# Nanobody replacements against a DUF177 domain-containing protein

The target was a DUF177 domain-containing protein from Bacteroidales, possibly a single domain of it.

Target sequence: MPKGRSLLELSFGREFFDSFGNSEVLDADLKAVLHVDNHSLTVDVACEISGSVTVECDRCLEDLEIPVETSFEESYAPQTDELDLSQDIYDYILVSLPMQRVHPDGGCNGETIKYLSK

Starting nanobody, numbered sequentially along the chain: QVQLVESGGGLVQPGGSLRLSCAASGFTIGENLMTWVRQAPGKGPEWIADIYGDGTIYRDDSTKGRFTISRDNAKNTLYLQMTSLKPEDTALYYCTAEIDTDDPYGITITYRGPGTQVTVSS

Structure prediction before any mutation:
């Protein structure tokens, strides 16, 4: 059985999150580097995800850019010749985001003043 | 499935020439963006040249007088002709393919081959 190693790079943005019905991510600029090792019965995947997402700051309601740096390694036993990793990539990105999404202390000063003056 | 396999690298003396090949399978190179990239140890990837589906070619200025990208659509193979090689051309050379898919997630996929080593040394 031929098997192989593949290296591919995925680039994706806001549309990726829209496809999952996620309205909290306002913008995104992300890359995933995949090292795929197909052993016929199993597929080993090492994925490194980097870039950023933009959400609404919970404190000042202005845009907040959150850096994303996460990775995973998984082994799959797909039922077909195709393997769709989109759900796993989405889940790992969301888990990597902070629970509280606010600018660092002092980072909301201008935006907070603007918000309060309205 | 999509595969890219480079060949034609090796050890060559300064001033020499090499022709690299990138054999593609699982897609048609004449319909997709094909790229040559090199990466020396400890350095980031360095773009060399693109050839688009319509045949339009863009080349990096630093090598365009010495390196020529071309393709043979009948053989589904991409080429890089290198001449007047210098020690600073020593690197792993690989091809990439940016393949247009009907992707519901808005994902752009770039496949890359394992590369072929070019070493320019006395």
């Amino acid at each position: 059985m031929p098997k192989g190693r593949s290296l591919l790079e995925l680039s994706f943005g806001r549309e990726f999150f829209d496809s999952f019905g996620n309205s909290e991510v306002l913008d995104a600029d992300l890359k995933a580097v995949l090292h795929v090792d197909n052993h016929s019965l199993t597929v080993d995947v090492a994925c490194e995800i980097s870039g950023s997402v933009t959400v609404e700051c919970d404190r000042c309601l202005e845009d907040l850019e959150i850096p994303v740096e996460t990775s995973f390694e998984e082994s799959y036993a797909p039922q077909t010749d195709e393997l769709d990793l989109s759900q796993d990539i989405y889940d790992y990105i969301l888990v990597s985001l902070p629970m509280q999404r606010v600018h660092p202390d002092g980072g909301c000063n201008g935006e907070t003043i603007k918000y309060l003056s309205k | 499935q999509v595969q890219l396999v480079e060949s034609g690298g090796g050890l060559v003396q300064p001033g020499g020439s090499l022709r690299l090949s990138c054999a593609a399978s699982g897609f048609t190179i004449g319909e997709n963006l094909m790229t040559w990239v090199r990466q020396a140890p400890g350095k980031g990837p360095e773009w060399i040249a693109d050839i688009y589906g319509d045949g339009t070619i863009y080349r990096d200025d630093s090598t365009k007088g010495r390196f020529t990208i071309s393709r043979d659509n009948a053989k589904n193979t991409l080429y890089l002709q290198m001449t007047s090689l210098k020690p600073e051309d020593t690197a792993l050379y690989y091809c990439t393919a940016e393949i247009d898919t009907d992707d519901p997630y808005g994902i752009t996929i770039t496949y890359r081959g394992p590369g072929t080593q070019v070493t320019v040394s006395s």

All structures and binding effects described here were predicted by computation, and none was measured at the bench.

## CDR3 against the target's helices

The G106N+I107S mutant was predicted to bind far worse than the starting design, which remained the incumbent. In the binder's CDR3 loop, Gly106 had only grazed target Ser11, Phe12 and Glu15, while Ile107 had rested against target Leu10 and Phe16. The mutant could not be placed reliably. A small, polar serine probably covered that hydrophobic patch poorly, though the asparagine may also have contributed.

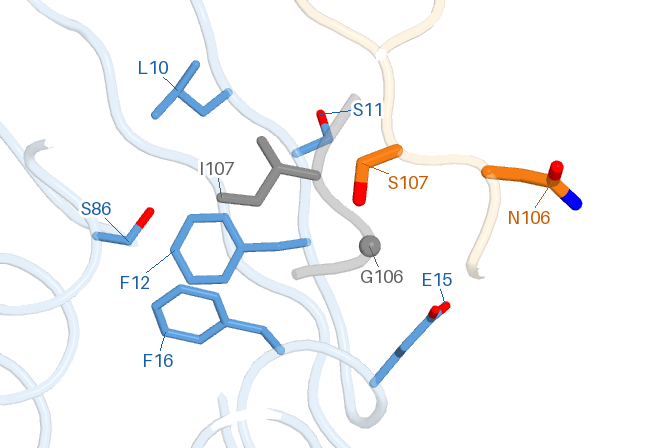
G106N+I107S laid onto the earlier pose near target Leu10, Phe12, Glu15 and Phe16, with old side chains gray, new ones orange and target residues blue. Dashes in these pictures mark polar contacts in a single prediction; the text goes by what most predictions agree on, which may be fewer bonds.

Applied to the starting binder, Y105N+Y111F was predicted to be detrimental to binding. Binder Tyr105 had lain against the target's helical residues Phe16, Ser19, Phe20 and Ser86, with a main-chain hydrogen bond to Phe16, and binder Tyr111 had touched target Leu8. No dependable pose emerged. Losing the ring at 105 was a larger chemical change than losing the hydroxyl at 111, but their effects were not separated.

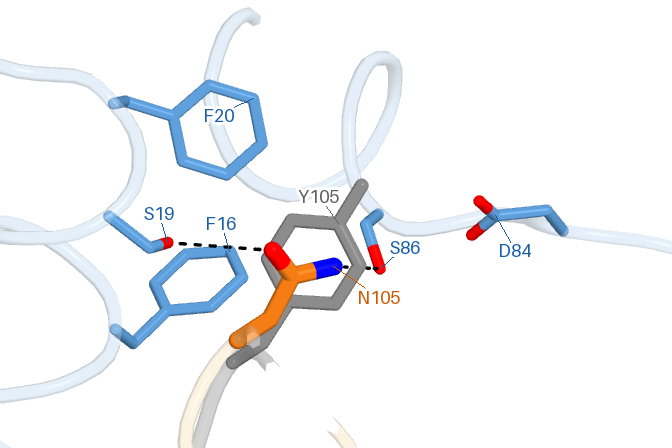
Y105N beside target Phe16, Ser19, Phe20 and Ser86.

The Y105W+Y111N mutant was computed to bind less tightly than the incumbent. Position 105 stayed aromatic but grew, while position 111 lost the ring that had met target Leu8. The binding geometry was uncertain, so crowding at the helices and lost hydrophobic contact at Leu8 both remained possible explanations.

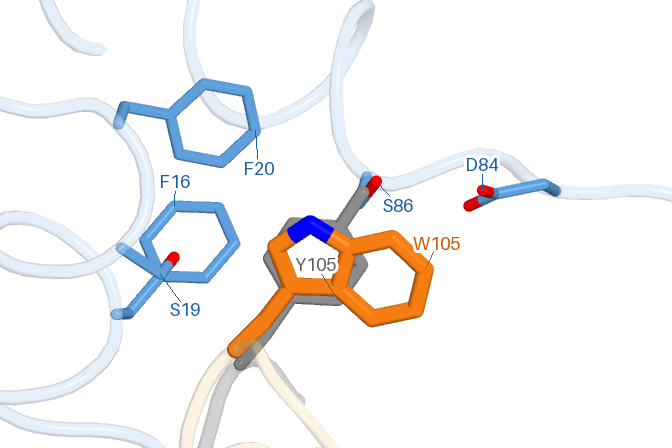
Y105W with target Phe16, Ser19, Phe20 and Ser86.

With Y105N+G106N, the prediction was for worse binding. These replacements removed the binder's ring from target Phe16 and Phe20 and put a side chain on the neighboring glycine. No trustworthy complex resulted, perhaps because a short amide was a poor partner for phenylalanines.

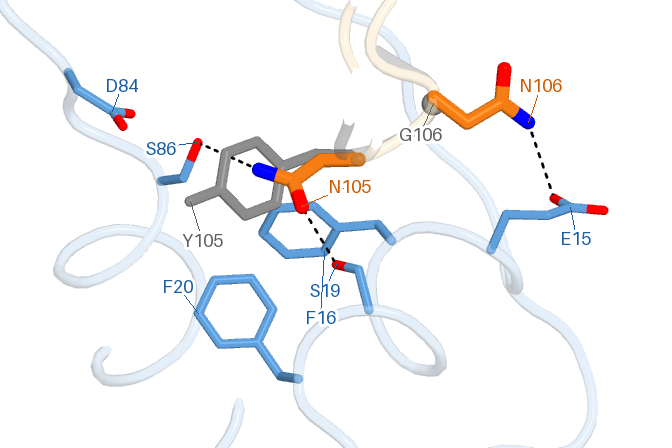
Y105N+G106N near target Glu15, Phe16, Ser19 and Phe20.

## The paired strand and the neighboring helices

On its own, T110Y was predicted to harm binding. Binder Thr110 had shared a backbone hydrogen bond with target Glu9, in a strand pairing that also joined binder Thr108 to target Ser11 and binder Arg112 to target Leu7. Tyrosine could in principle keep that bond, and the mutant had no reliable pose, so the contacts did not explain the loss.

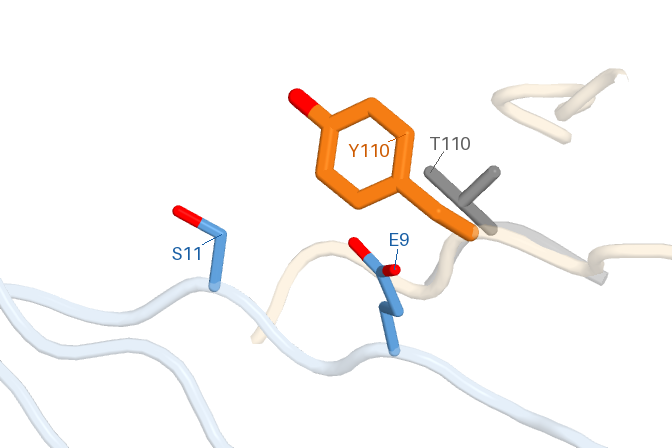
T110Y opposite target Glu9 and Ser11.

The Y105N+T110S mutant was modelled as binding less tightly than the incumbent. Its placement was unresolved. Asparagine again removed the ring facing the target's helices, and serine removed the branching that suits threonine to a strand, here opposite target Glu9. Every mutant carrying Asn105 had lost ground, which cast suspicion on it without isolating it.

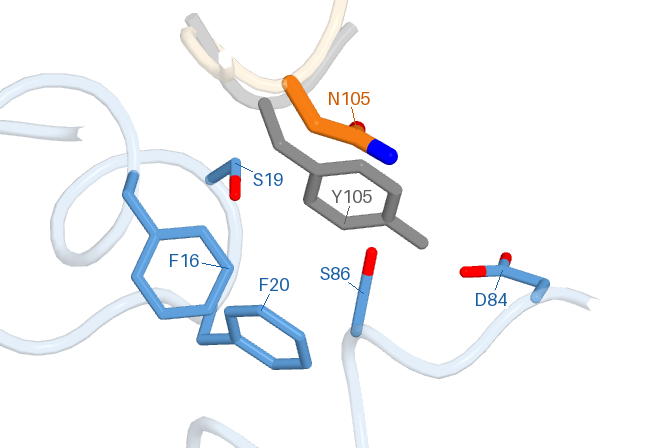
Y105N among target Phe16, Ser19, Phe20 and Ser86.

For G106K+T110Y, predicted binding was worse, and the starting design stayed the incumbent. Lysine brought a positive charge to a position that had brushed target Glu15, but no credible pose supported a salt bridge. Since Tyr110 alone had already been unfavorable in this background, the lysine's own effect was unclear.

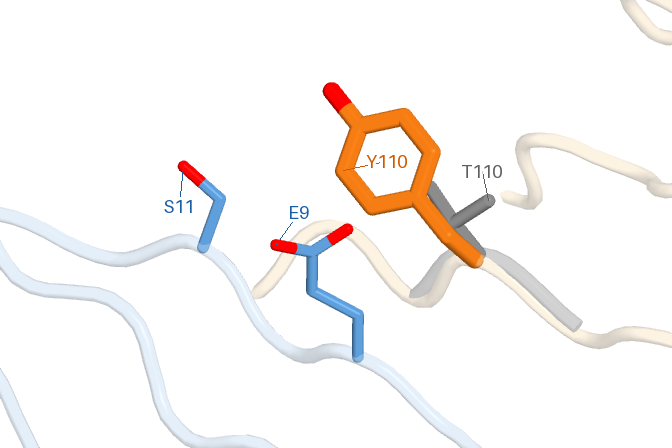
T110Y alongside target Glu9 and Ser11.

Applied together, Y105H+I109W were predicted to benefit binding, and this mutant became the incumbent. Binder His105 kept the tyrosine's contacts with target Phe16, Ser19, Phe20 and Ser86, including the backbone bond, and added a hydrogen bond to Ser19. Where binder Ile109 had reached only target Leu10, Trp109 spread across Leu8, Leu10 and Leu85. A polar ring seemed to suit the mixed aromatic and hydroxyl site, and a broad indole the leucine surface, although either could have produced the gain.

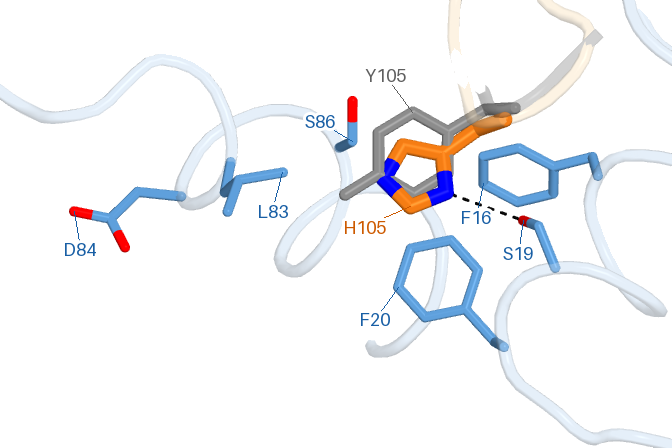
Y105H beside target Phe16, Ser19, Phe20 and Ser86.

The P104T+T108N mutant was expected to bind far less tightly than the new incumbent. Binder Pro104 had scarcely met target Ser19, and Thr108 had bonded to target Ser11 through its backbone. The mutant found no well-defined position. Proline restricts a loop, and threonine favors strands more than asparagine does, so a change in CDR3 shape was a plausible cause.

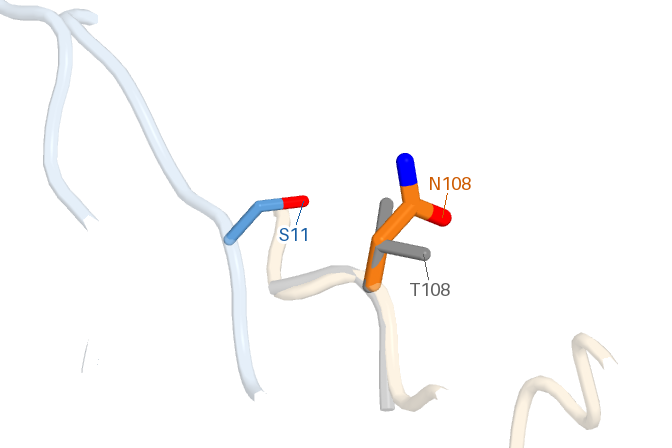
T108N next to target Ser11.

With N32H+T110Y, predicted binding was far better, and both replacements were carried forward. Binder residue 32, in CDR1, made no lasting target contact before or after. Tyr110 kept the backbone bond and packing against target Glu9 that Thr110 had in the incumbent, while binder Arg112 gained a salt bridge to Glu9. T110Y alone had hurt the starting design, so its value may have depended on His105 and Trp109, or His32 may have helped indirectly.

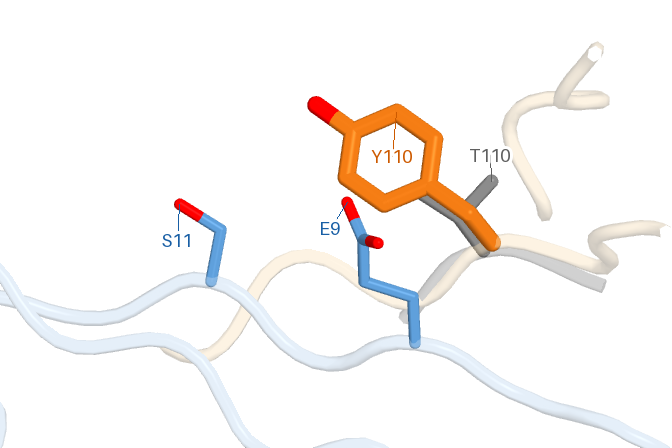
T110Y with target Glu9 and Ser11.

## CDR3 around target Glu15 and Ser19

Applied to this binder, G106M was predicted to be beneficial, and it joined the incumbent. Glycine had only skimmed target Ser11, Phe12 and Glu15, whereas Met106 settled against Glu15. Binder His105 lost its backbone bond to target Phe16, but the added packing apparently outweighed that. Methionine's flexible, nonpolar chain may have suited the carbon portion of the glutamate.

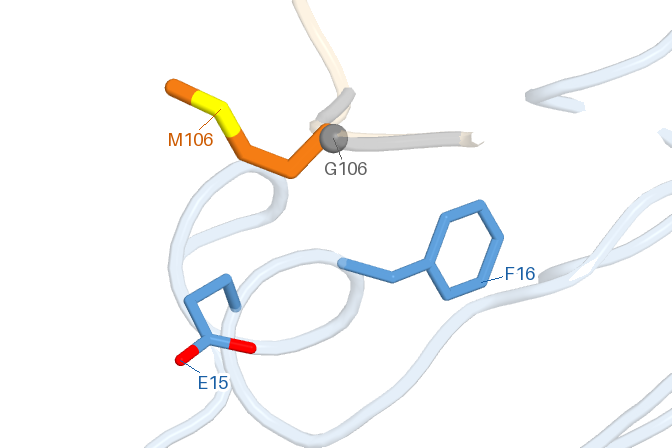
G106M near target Glu15 and Phe16.

The H105L mutant was computed to bind far less tightly than the incumbent. Binder His105 had nestled among target Phe16, Ser19, Phe20 and Ser86 and hydrogen-bonded to Ser19. Leucine offered neither a flat ring nor a polar group, and no reliable complex was obtained. This single replacement suggested that hydrophobicity alone was insufficient here.

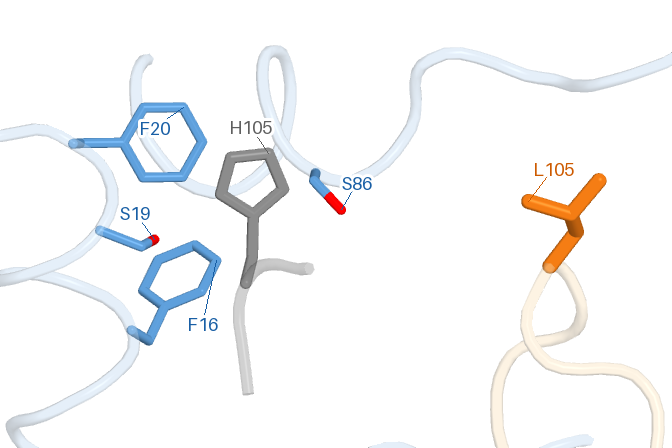
H105L laid onto the earlier pose beside target Phe16, Ser19, Phe20 and Ser86.

For I99A+P104A, the prediction was far worse binding. Binder Ile99 had grazed target Leu8 and Ala99 made no steady contact, while position 104 stayed marginally in touch with target Ser19. Elsewhere, binder Thr108 lost its backbone bond to target Ser11. New contacts appeared from binder Gln39 to target Lys31, binder Tyr94 to target Glu9 and binder Trp109 to target Ile89. These distant changes suggested that one or both original residues had helped position the loop.

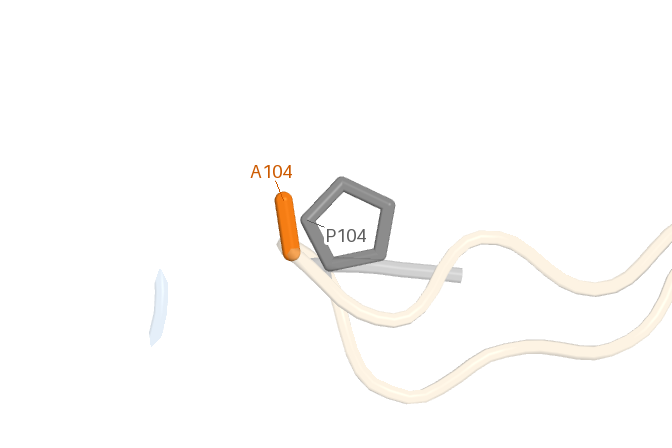
P104A, with no target residue close enough to be drawn.

Introduced alone, H105E was predicted to be severely detrimental to binding. Glutamate could accept a hydrogen bond from target Ser19, but it replaced the ring beside target Phe16 and Phe20 with a negative charge. The pose was uncertain; lost ring packing and the cost of burying a carboxylate were reasonable explanations.

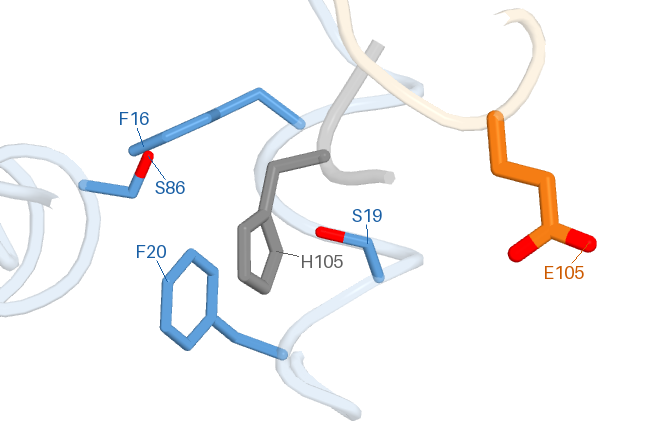
H105E superimposed on the earlier pose near target Phe16, Ser19, Phe20 and Ser86.

## The surface around target Leu8 and Leu10

The W109I+Y110T mutant was modelled as binding far less tightly than the incumbent. With the starting residues restored, binder Ile109 kept target Leu10 but lost Leu8, and Thr110 kept only the backbone bond to target Glu9. Binder Tyr94 also lost its hydrogen bond to Glu9, binder Arg112 its packing on Glu9, and binder Ile107 its contact with target Phe12. Binder Gln1 newly touched target Pro2. The aromatic pair appeared to support neighboring contacts, though their individual shares were unknown.

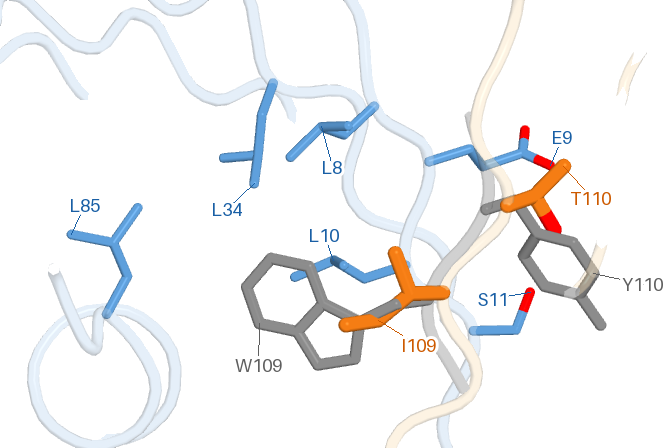
W109I+Y110T with target Leu8, Glu9, Leu10 and Leu85.

With H105L+I107L, predicted binding was far worse. The incumbent's His105 had faced the target's helices, and its Ile107 had fitted against target Leu10, Phe12 and Phe16. The mutant could not be positioned with confidence. H105L alone had already caused a large loss, so little could be inferred about leucine at 107.

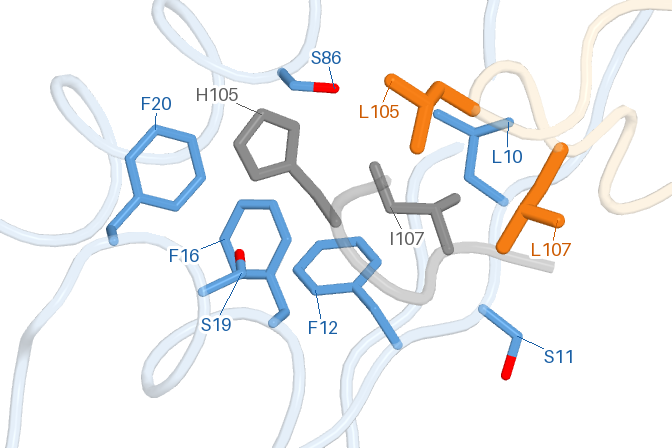
H105L+I107L laid onto the earlier pose near target Leu10, Phe12, Phe16, Ser19 and Phe20.

## The whole interface

The best design carried N32H+Y105H+G106M+I109W+T110Y. It was predicted to bind far better than the start, and its interface was modelled with confidence.

Final sequence: QVQLVESGGGLVQPGGSLRLSCAASGFTIGEHLMTWVRQAPGKGPEWIADIYGDGTIYRDDSTKGRFTISRDNAKNTLYLQMTSLKPEDTALYYCTAEIDTDDPHMITWYYRGPGTQVTVSS

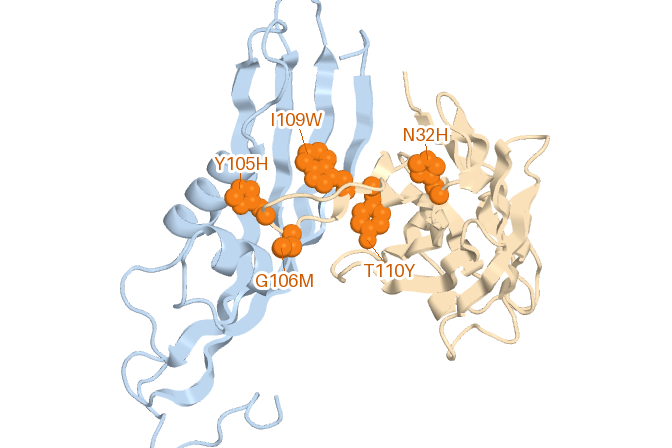
The final complex, with the target pale blue, the binder pale orange and side chains that differ from the start as orange spheres.

The predictions favored a binder that paired with the target's strand, using the backbones of positions 108, 110 and 112 against target Ser11, Glu9 and Leu7. Hydrophobic side chains covered the adjoining surface: binder Ile107 on target Leu10, Phe12 and Phe16, a broad Trp109 on target Leu8 and Leu10, and Tyr111 on Leu8. Target Glu9 was met by binder Tyr110, a hydrogen bond from framework Tyr94 and the positive charge of Arg112, although Tyr110 was favored only alongside other replacements.

At the helices, the predictions favored a compact ring capable of hydrogen bonding at binder position 105 and a flexible, nonpolar methionine at 106. They argued most directly against leucine or glutamate at 105. Paired replacements also cautioned against small polar residues at 107 or 111, shrinking 109 and 110 together, and disturbing Ile99, Pro104 or Thr108, whose side chains may have shaped the loop despite making little contact with the target.